# An antibody Fv against a Lactococcus FeS cluster biogenesis protein

Target sequence: MKITFDDKILAKVADFSDADLVLDFDNTIGENGRPVEGCSIGTNYRLIAINKGTVPESFDTVIDSNFAPLHFKKYGQMFLTKDMTLSEDSVRRVQLKESGEVIDSNVQILDYRQV

Starting antibody Fv: VH: QVQLVQSGAEVKKPGSSVKVSCKASGGTLSDYVISWVRQAPGQGLEWMGWILIYFDVKNYAQKFQGRVIITADESSNTAYMELNSLKSEDTAVYYCAKLPDSFRYDDDDDDDDDDEIWGQGTMVTVSS VL: DIVLTQTPLSLPVSLGDQASISCRSSQSLLRSNGNNYLHWYLQKPGQSPKLLIYKASNRYSGVPDRFSGSGSGTDFTLKISRVEAEDLGVYFCSQNYGLQHFTFGAGTKLELK

Structure prediction before any mutation:
Amino acid sequence: MKITFDDKILAKVADFSDADLVLDFDNTIGENGRPVEGCSIGTNYRLIAINKGTVPESFDTVIDSNFAPLHFKKYGQMFLTKDMTLSEDSVRRVQLKESGEVIDSNVQILDYRQV
Amino acid sequence: QVQLVQSGAEVKKPGSSVKVSCKASGGTLSDYVISWVRQAPGQGLEWMGWILIYFDVKNYAQKFQGRVIITADESSNTAYMELNSLKSEDTAVYYCAKLPDSFRYDDDDDDDDDDEIWGQGTMVTVSS
Amino acid sequence: DIVLTQTPLSLPVSLGDQASISCRSSQSLLRSNGNNYLHWYLQKPGQSPKLLIYKASNRYSGVPDRFSGSGSGTDFTLKISRVEAEDLGVYFCSQNYGLQHFTFGAGTKLELK
Repeated sequence: MKITFDDKILAKVADFSDADLVLDFDNTIGENGRPVEGCSIGTNYRLIAINKGTVPESFDTVIDSNFAPLHFKKYGQMFLTKDMTLSEDSVRRVQLKESGEVIDSNVQILDYRQV
Repeated sequence: QVQLVQSGAEVKKPGSSVKVSCKASGGTLSDYVISWVRQAPGQGLEWMGWILIYFDVKNYAQKFQGRVIITADESSNTAYMELNSLKSEDTAVYYCAKLPDSFRYDDDDDDDDDDEIWGQGTMVTVSS
Repeated sequence: DIVLTQTPLSLPVSLGDQASISCRSSQSLLRSNGNNYLHWYLQKPGQSPKLLIYKASNRYSGVPDRFSGSGSGTDFTLKISRVEAEDLGVYFCSQNYGLQHFTFGAGTKLELK
């Protein structure tokens, strides 16, 4: 299982070379007491930078990438495929795709490193 | 919507510690980054630190590093701030808050309002 | 730390006046995403601070349109077009440019002449 970052994504994450990366499945649709109203569009997966050596044990699986290993929960694997691409579209949204098919149309990139 | 309810006022002696609680209702605290901010009487606001419960990630203002401990209990939906080695200068109202966030690194996130929520404040008085 | 300098520290007004409050940052608050991470709060006596303006110019929900924010980089302004009694209190600017590490201006007290 591999995620390939395109050149625009590589430029965005270049500052994270001193971090551990987490790919987190944000299952907040309906779980926070809100109905599904389209508010979940493009927020199912989050790419998160945290300090090296601080990845919680619940992130027990690793996805390979052309930048760094991506830690994730085995639970989130059900929506992931063998070969994926993280890319920026023509309207500057970050998308997770497989063979041109969109898995997530609005992936967030978050920096939670401790200062 | 979500509300932050803090523990009651406290009177403490110098050299002791205080632990202020901040319970979320109407939502899940682990979805938020919770900051602690204090205000001495007649003075401005001082940010003390924040916690993100989901990743157990914390950051402290340099002034409070080594004296403040910010924790949370996900099962009780409650965050805590403990301030040690109290001095009279620590007399203040202590707030927990969800403040506007700056964690997004991707381009052109929407200009949607971030929710902004303050607890009611907890007066901590340090006197001999 | 990023230092925020507010001027004036006290602003006496009459009801119906225009008011203008300045906040200057020791470094740019503008990120590559086009946002300025500068916010404005009002604190009334005995109350917690309340957000008025976020990201320099966006009015928070429920804030009257007589409040406006402007500026970019290091220089920011809050304007009140017609001061009402409910607008009296202390105004703070705040920034969180670096990883949610907040600093606050010293405050501007808006008070009756």

The target is an FeS cluster biogenesis domain-containing protein from Lactococcus, possibly a single domain of it. All structures and effects on binding described here are a model's predictions, and none has been measured. Residues are numbered sequentially along each chain. H: and L: mark the antibody's heavy and light chains, and target residues have no prefix.

In the starting complex, CDR-H3 runs along the target's Gln108 to Tyr112 segment, pairing backbone with backbone, and reaches Lys12, Phe16 and Arg92. CDR-H2 meets Asp24, Gln114 and a hydrophobic patch that includes Ile48 and Pro56. CDR-L3 lies against Asp111 and the terminal Val115.

## 1. H:Phe103 to Val and H:Asp108 to Met

H:Phe103 rests on Tyr112 and hydrogen bonds with Asp111 through the backbone, while H:Asp108 only grazes Arg92. Compared with the starting design, the variant is predicted to bind worse. It cannot be placed reliably on the target. Valine may be too short to reach Tyr112, although the methionine could also contribute.

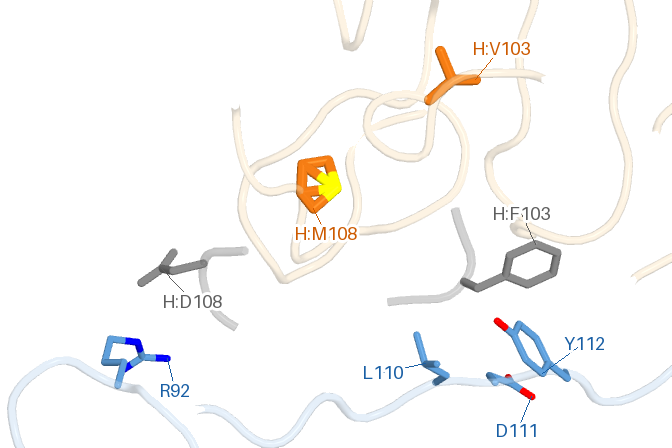
H:Phe103 to Val and H:Asp108 to Met overlaid on the earlier pose near Arg92, Asp111 and Tyr112, with old side chains gray, new ones orange and target residues blue. These views use one predicted model apiece and draw its polar contacts as dashes; some don't hold up in repeat predictions, and the text doesn't count them.

## 2. H:Tyr54 to Arg and H:Tyr105 to Glu

H:Tyr54 hydrogen bonds to Asp24 and Lys73. H:Tyr105 pairs with the Ile109 backbone and lies against Phe16, Ile109 and Asp111. The predicted outcome is a decline in binding, with no dependable pose. Either new charge could be repelled, arginine by Lys73 or glutamate by Asp111, and glutamate is a poor partner for Phe16.

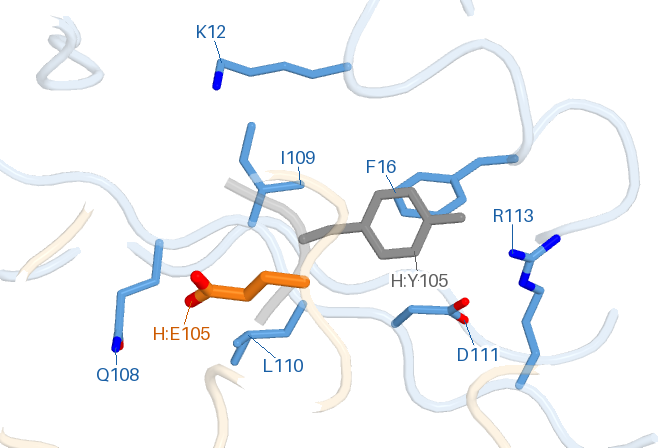
H:Tyr105 to Glu, with Phe16, Ile109 and Asp111.

## 3. H:Asp106 to Asn and L:Asn35 to Lys

H:Asp106 touches Ile109 and hydrogen bonds to its backbone, whereas L:Asn35 has no lasting contact. The variant is kept as the best design so far, with far better predicted binding.

H:Asn106 bonds to the backbones of both Val107 and Ile109 and also touches Gln108. An amide can donate as well as accept hydrogen bonds, which suits an exposed strand edge. L:Lys35 stays clear of the target, so the asparagine is the likelier cause, though both mutations also reduce the binder's negative charge.

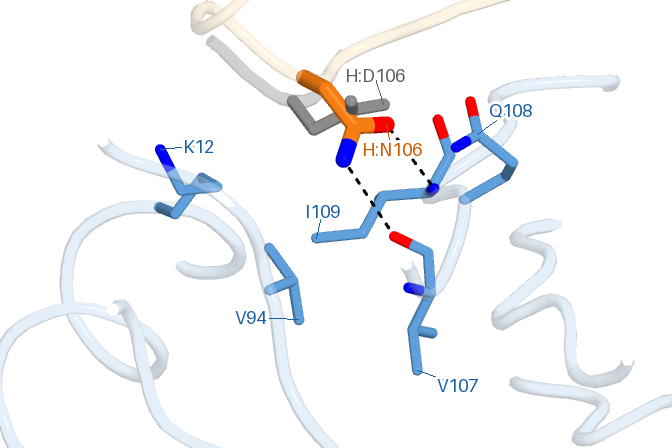
H:Asp106 to Asn, with Val107, Gln108 and Ile109.

## 4. H:Tyr105 to Leu and H:Asp108 to Trp

H:Tyr105 now hydrogen bonds to Asp15 as well as contacting Phe16 and Ile109, and H:Asp108 lies against Arg92 and Arg93. The model points to a probable impairment of binding. Leucine keeps the Phe16 and Ile109 contacts but has no hydroxyl for Asp15. Tryptophan only brushes Arg92, and the salt bridge from H:Asp107 to Lys12 disappears. These lost polar interactions may account for the decline.

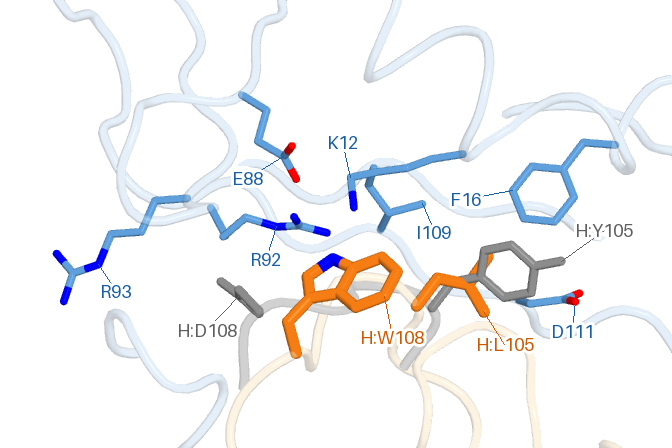
H:Tyr105 to Leu and H:Asp108 to Trp, with Lys12, Phe16, Arg92 and Ile109.

## 5. H:Asn59 to Phe and H:Asp108 to Gly

H:Asn59 makes glancing contact with Gln114, and H:Asp108 sits against Arg92 and Arg93. Against the best design so far, predicted binding is judged far worse, and the pose is uncertain. A phenyl ring may not fit near the target's C-terminus, while glycine removes a contacting side chain and could loosen CDR-H3.

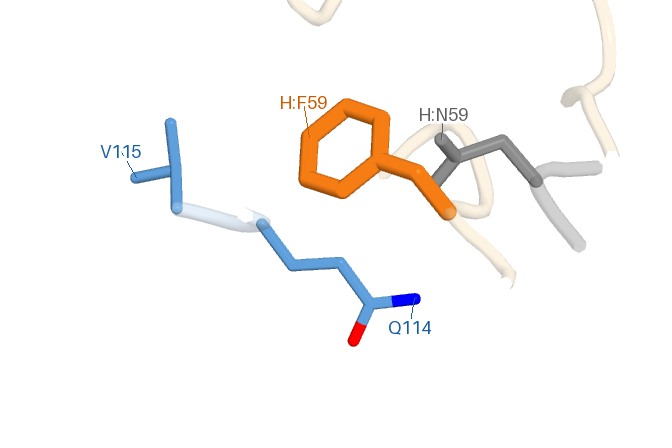
H:Asn59 to Phe, with Gln114 and Val115.

## 6. H:Asn59 to His

Here the asparagine that grazes Gln114 is replaced alone. The result is a steep decline in computed binding, and no reliable pose emerges. So light a contact does not explain the loss, but the position may have little room for a ring, which would also fit the phenylalanine variant.

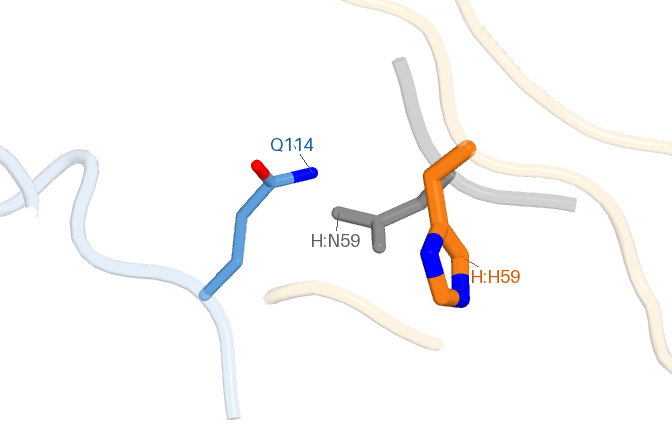
H:Asn59 to His overlaid on the earlier pose, beside Gln114.

## 7. H:Phe103 to Tyr and H:Asn106 to Ala

H:Phe103 contacts Asp111 and Tyr112, and H:Asn106 bonds to the Val107 and Ile109 backbones. The variant is dropped, as it is expected to bind far worse. Its placement is unresolved. Alanine cannot make the amide's hydrogen bonds, and the hydroxyl added at H:103 may impose a separate cost.

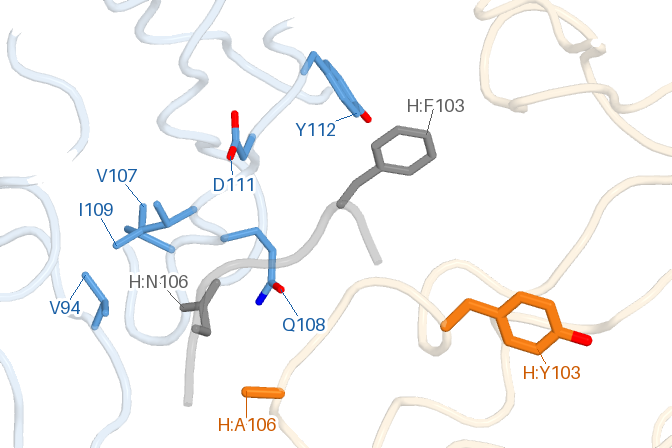
H:Phe103 to Tyr and H:Asn106 to Ala overlaid on the earlier pose, with Val107, Ile109 and Tyr112.

## 8. H:Tyr105 to Val and H:Asn106 to Ser

Both original residues hydrogen bond with Ile109, the tyrosine also reaching Asp15 and Phe16 and the asparagine Val107. Weaker binding is the probable result in the model. The pose shifts, and valine keeps its hold on Ile109 but loses Asp15 and Phe16. Serine merely skims the strand. Both side chains seem too short to replace the original contacts.

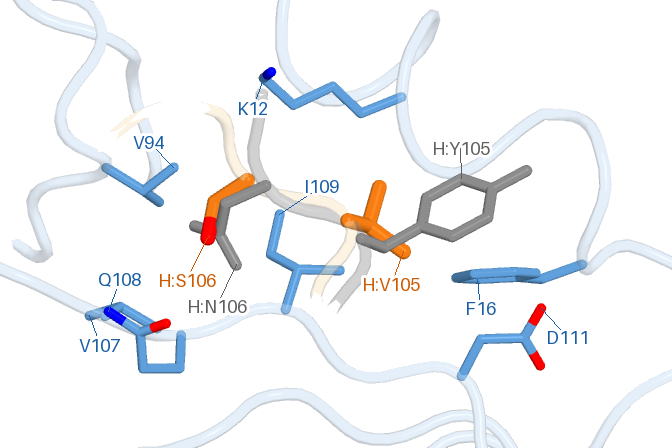
H:Tyr105 to Val and H:Asn106 to Ser, with Phe16, Val107 and Ile109.

## 9. H:Phe103 to Tyr and H:Asn106 to Tyr

The phenylalanine on Tyr112 and the asparagine on the Val107 and Ile109 backbones both become tyrosine. Compared with the best design so far, the variant is predicted to bind far worse, and it finds no convincing pose. A bulky ring is unlikely to reproduce the amide's paired bonds. However, H:Tyr103 is shared with variant 7 and could underlie both losses.

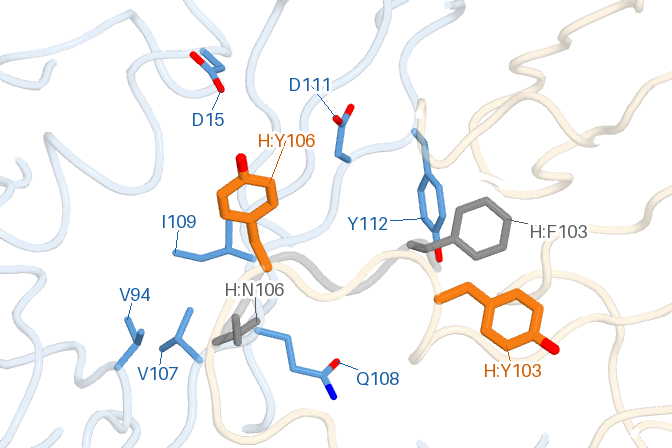
H:Phe103 to Tyr and H:Asn106 to Tyr, with Val107, Ile109, Asp111 and Tyr112.

## 10. H:Val57 to Pro and H:Asn106 to Asp

H:Val57 rests on Gln114, and H:Asn106, bonded to Val107 and Ile109, returns to its starting identity. The predicted outcome is a large decline, with no trustworthy pose. Aspartate gives up the amide's donor group. Since the starting design docks with that aspartate, proline probably adds harm, perhaps by distorting CDR-H2.

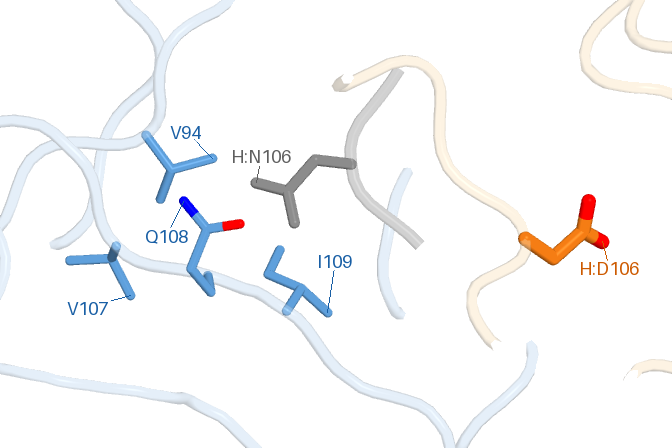
H:Asn106 to Asp overlaid on the earlier pose, with Val107, Gln108 and Ile109.

## 11. L:Leu99 to Pro

L:Leu99 has only marginal contact with Val115. The variant is kept, with better predicted binding, and becomes the best design so far. Proline itself just brushes Asp111, but H:Asn59 gains hydrogen bonds to the Arg113 and Val115 backbones. The benefit therefore looks indirect: a stiffer CDR-L3 may help the target's tail settle against the heavy chain.

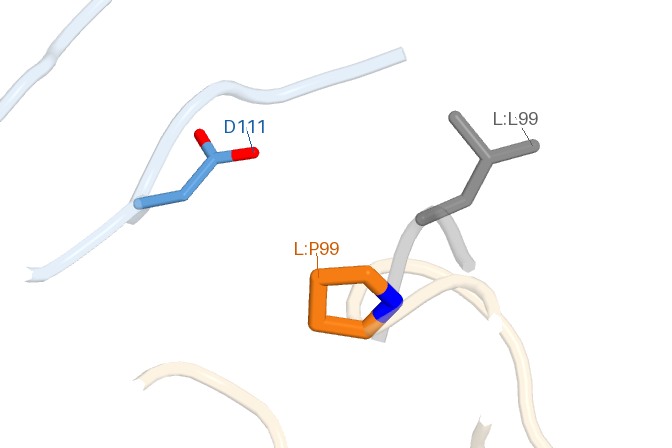
L:Leu99 to Pro beside Asp111, with the old binder overlaid on the new pose.

## 12. H:Val57 to Gln and H:Asp107 to Trp

H:Val57 contacts Gln114. H:Asp107 forms a salt bridge with Lys12 and a backbone hydrogen bond to Arg92, though it lies near the like-charged Glu88. The model indicates a probable, severe impairment of binding.

The binder shifts, with glutamine bonding to Asn51 and Thr54 and tryptophan lying against Lys12 and Ile109. These contacts apparently cannot make up for the lost salt bridge and the broken backbone pairing between H:Phe103 and Asp111.

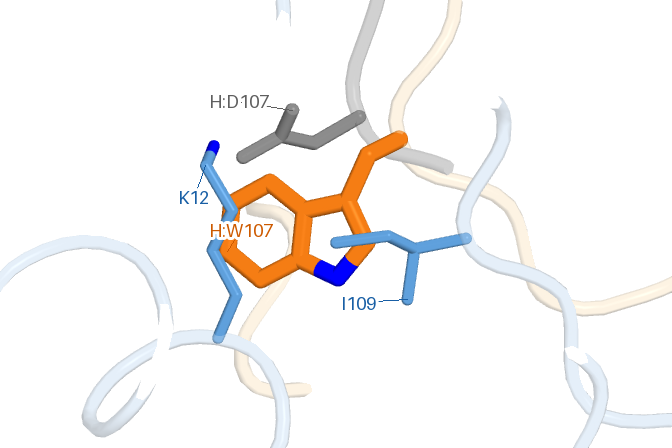
H:Asp107 to Trp beside Lys12 and Ile109, with the old binder overlaid on the new pose.

## 13. H:Asp107 to Ser and L:Gln100 to Val

H:Asp107 pairs with Lys12, while L:Gln100 hydrogen bonds to Asp111 and the Arg113 backbone and touches Val115. Against the best design so far, computed binding is far worse. Serine retains a hydrogen bond to Lys12, but without the charge pairing. Valine makes no persistent contact, and H:Asn59 loses its bond to Arg113. Either weakened polar site could be responsible.

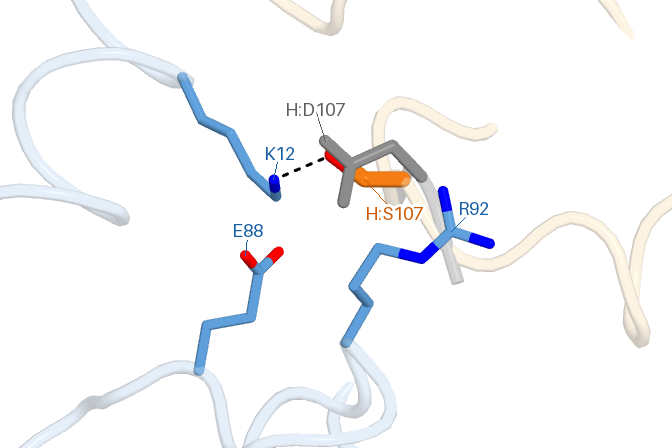
H:Asp107 to Ser, with Lys12, Glu88 and Arg92.

## 14. H:Asn59 to Leu and L:Gln100 to Trp

Both original amides hydrogen bond to the Arg113 backbone, with the asparagine also bonding to Val115 and the glutamine to Asp111. The predicted outcome is a decline in binding. In a shifted pose, leucine loses touch with the target and tryptophan lies on Glu31 and Asn32. Hydrophobic bulk seems a poor substitute for the bonds that held the tail.

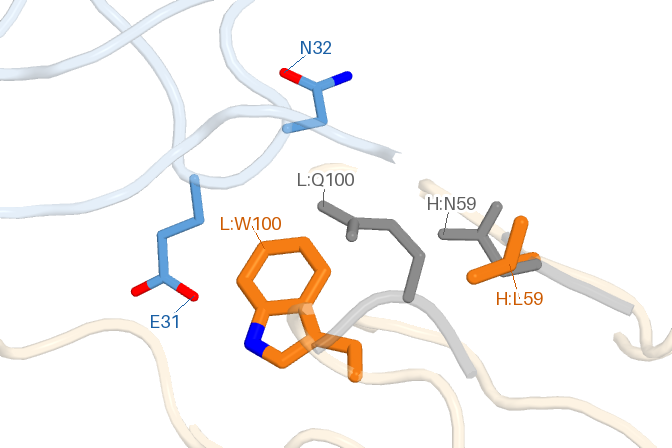
H:Asn59 to Leu and L:Gln100 to Trp near Glu31 and Asn32, with the old binder overlaid on the new pose.

## 15. H:Asn59 to Val and H:Asp108 to Thr

H:Asn59 touches Gln114 and bonds to the backbone on either side of it, and H:Asp108 contacts Arg92 and Arg93. The variant is dropped, with far worse predicted binding. Valine still touches Gln114 and threonine both arginines, but the asparagine's hydrogen bonds are gone. L:Gln100 also loses its bond to Arg113, and H:Asp109 its salt bridge with Arg92. Once more, simple contact appears insufficient where polar bonds are lost.

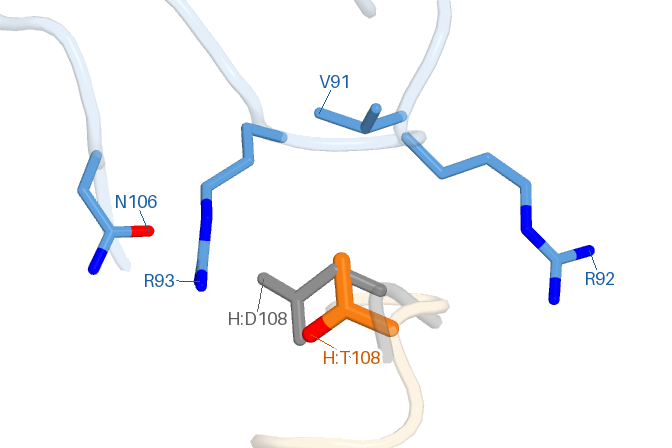
H:Asp108 to Thr, with Val91, Arg92 and Arg93.

## 16. H:Leu52 to Gly and L:Gly98 to His

H:Leu52 lies against Tyr112, and L:Gly98 has no regular partner on the target. The model suggests a probable improvement in binding, making this the best design so far.

Histidine contacts Val115, glycine makes no stable contact, and the pose shifts. CDR-H2 leaves Asp24 and Ile48, as H:Phe55 meets Val36, H:Val57 meets Asn32 and H:Phe103 gains Glu31. Removing the leucine may make room for this arrangement, but the two mutations cannot be credited separately.

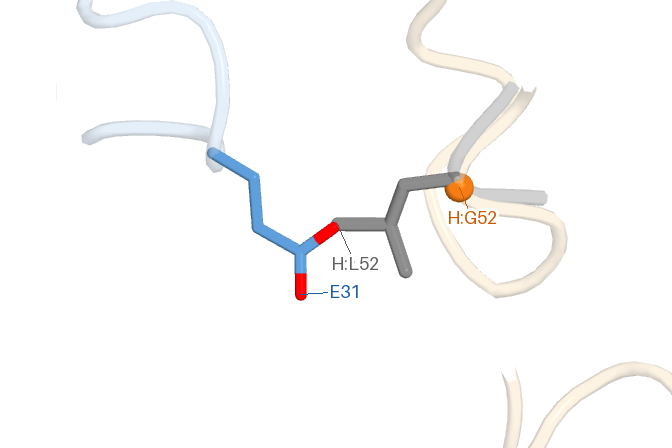
H:Leu52 to Gly near Glu31, with the old binder overlaid on the new pose.

## 17. H:Tyr54 to Glu and H:Asp108 to Tyr

H:Tyr54 now only skims Ser40, and H:Asp108 contacts Arg92. Compared with the best design so far, the variant is predicted to bind better, and both mutations are retained.

Glutamate has no steady partner, while the new tyrosine lies against Arg92 and Arg93. Elsewhere, H:Val33 gains Glu31, H:Tyr105 gains Lys12, and L:Arg31 forms a salt bridge with Asp15. Aromatic rings pack well against arginine, which may help here. Tryptophan made little contact in variant 4, however, and neither present mutation is tested alone.

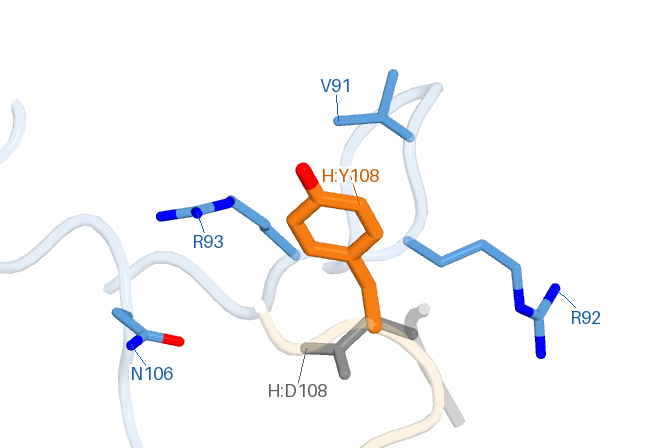
H:Asp108 to Tyr, with Val91, Arg92 and Arg93.

## The resulting design

Variant 17 is the best overall, with a confidently modelled interface and far better predicted binding than the start. It carries H:Gly52, H:Glu54, H:Asn106, H:Tyr108, L:Lys35, L:His98 and L:Pro99.

Final sequence: VH: QVQLVQSGAEVKKPGSSVKVSCKASGGTLSDYVISWVRQAPGQGLEWMGWIGIEFDVKNYAQKFQGRVIITADESSNTAYMELNSLKSEDTAVYYCAKLPDSFRYNDYDDDDDDDEIWGQGTMVTVSS VL: DIVLTQTPLSLPVSLGDQASISCRSSQSLLRSNGKNYLHWYLQKPGQSPKLLIYKASNRYSGVPDRFSGSGSGTDFTLKISRVEAEDLGVYFCSQNYHPQHFTFGAGTKLELK

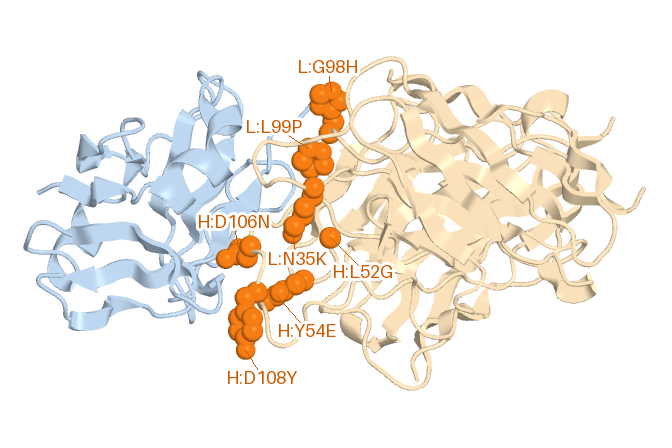
The final complex, with the target pale blue, the binder pale orange and the side chains that differ from the start as orange spheres.

## What the target wants from a binder

The predictions favor a CDR-H3 that pairs with the backbone of Ile109 and Asp111 and matches each neighboring surface. That means phenylalanine at H:103 against Tyr112, tyrosine at H:105 for both Phe16 and Asp15, an amide at H:106 for the strand edge, and an acid at H:107 for Lys12 and Arg92. Tyrosine at H:108 suits Arg92 and Arg93. Most of these preferences are inferred from paired mutations.

Near the target's tail, the model favors asparagine at H:59, which finally bonds to Gln114, and proline at L:99; these are the only positions tested singly. Glycine at H:52 together with histidine at L:98 goes with a preferred pose in which CDR-H2 meets Glu31, Asn32 and Val36. L:Arg31 and L:Ser32 add polar contacts around Asp15.

The predictions argue against rings or aliphatic side chains at H:59, shorter residues at H:105 or H:106, and giving up the charge at H:107 or the amide at L:100. New hydrophobic contacts do not appear to repay the loss of well-placed hydrogen bonds and salt bridges.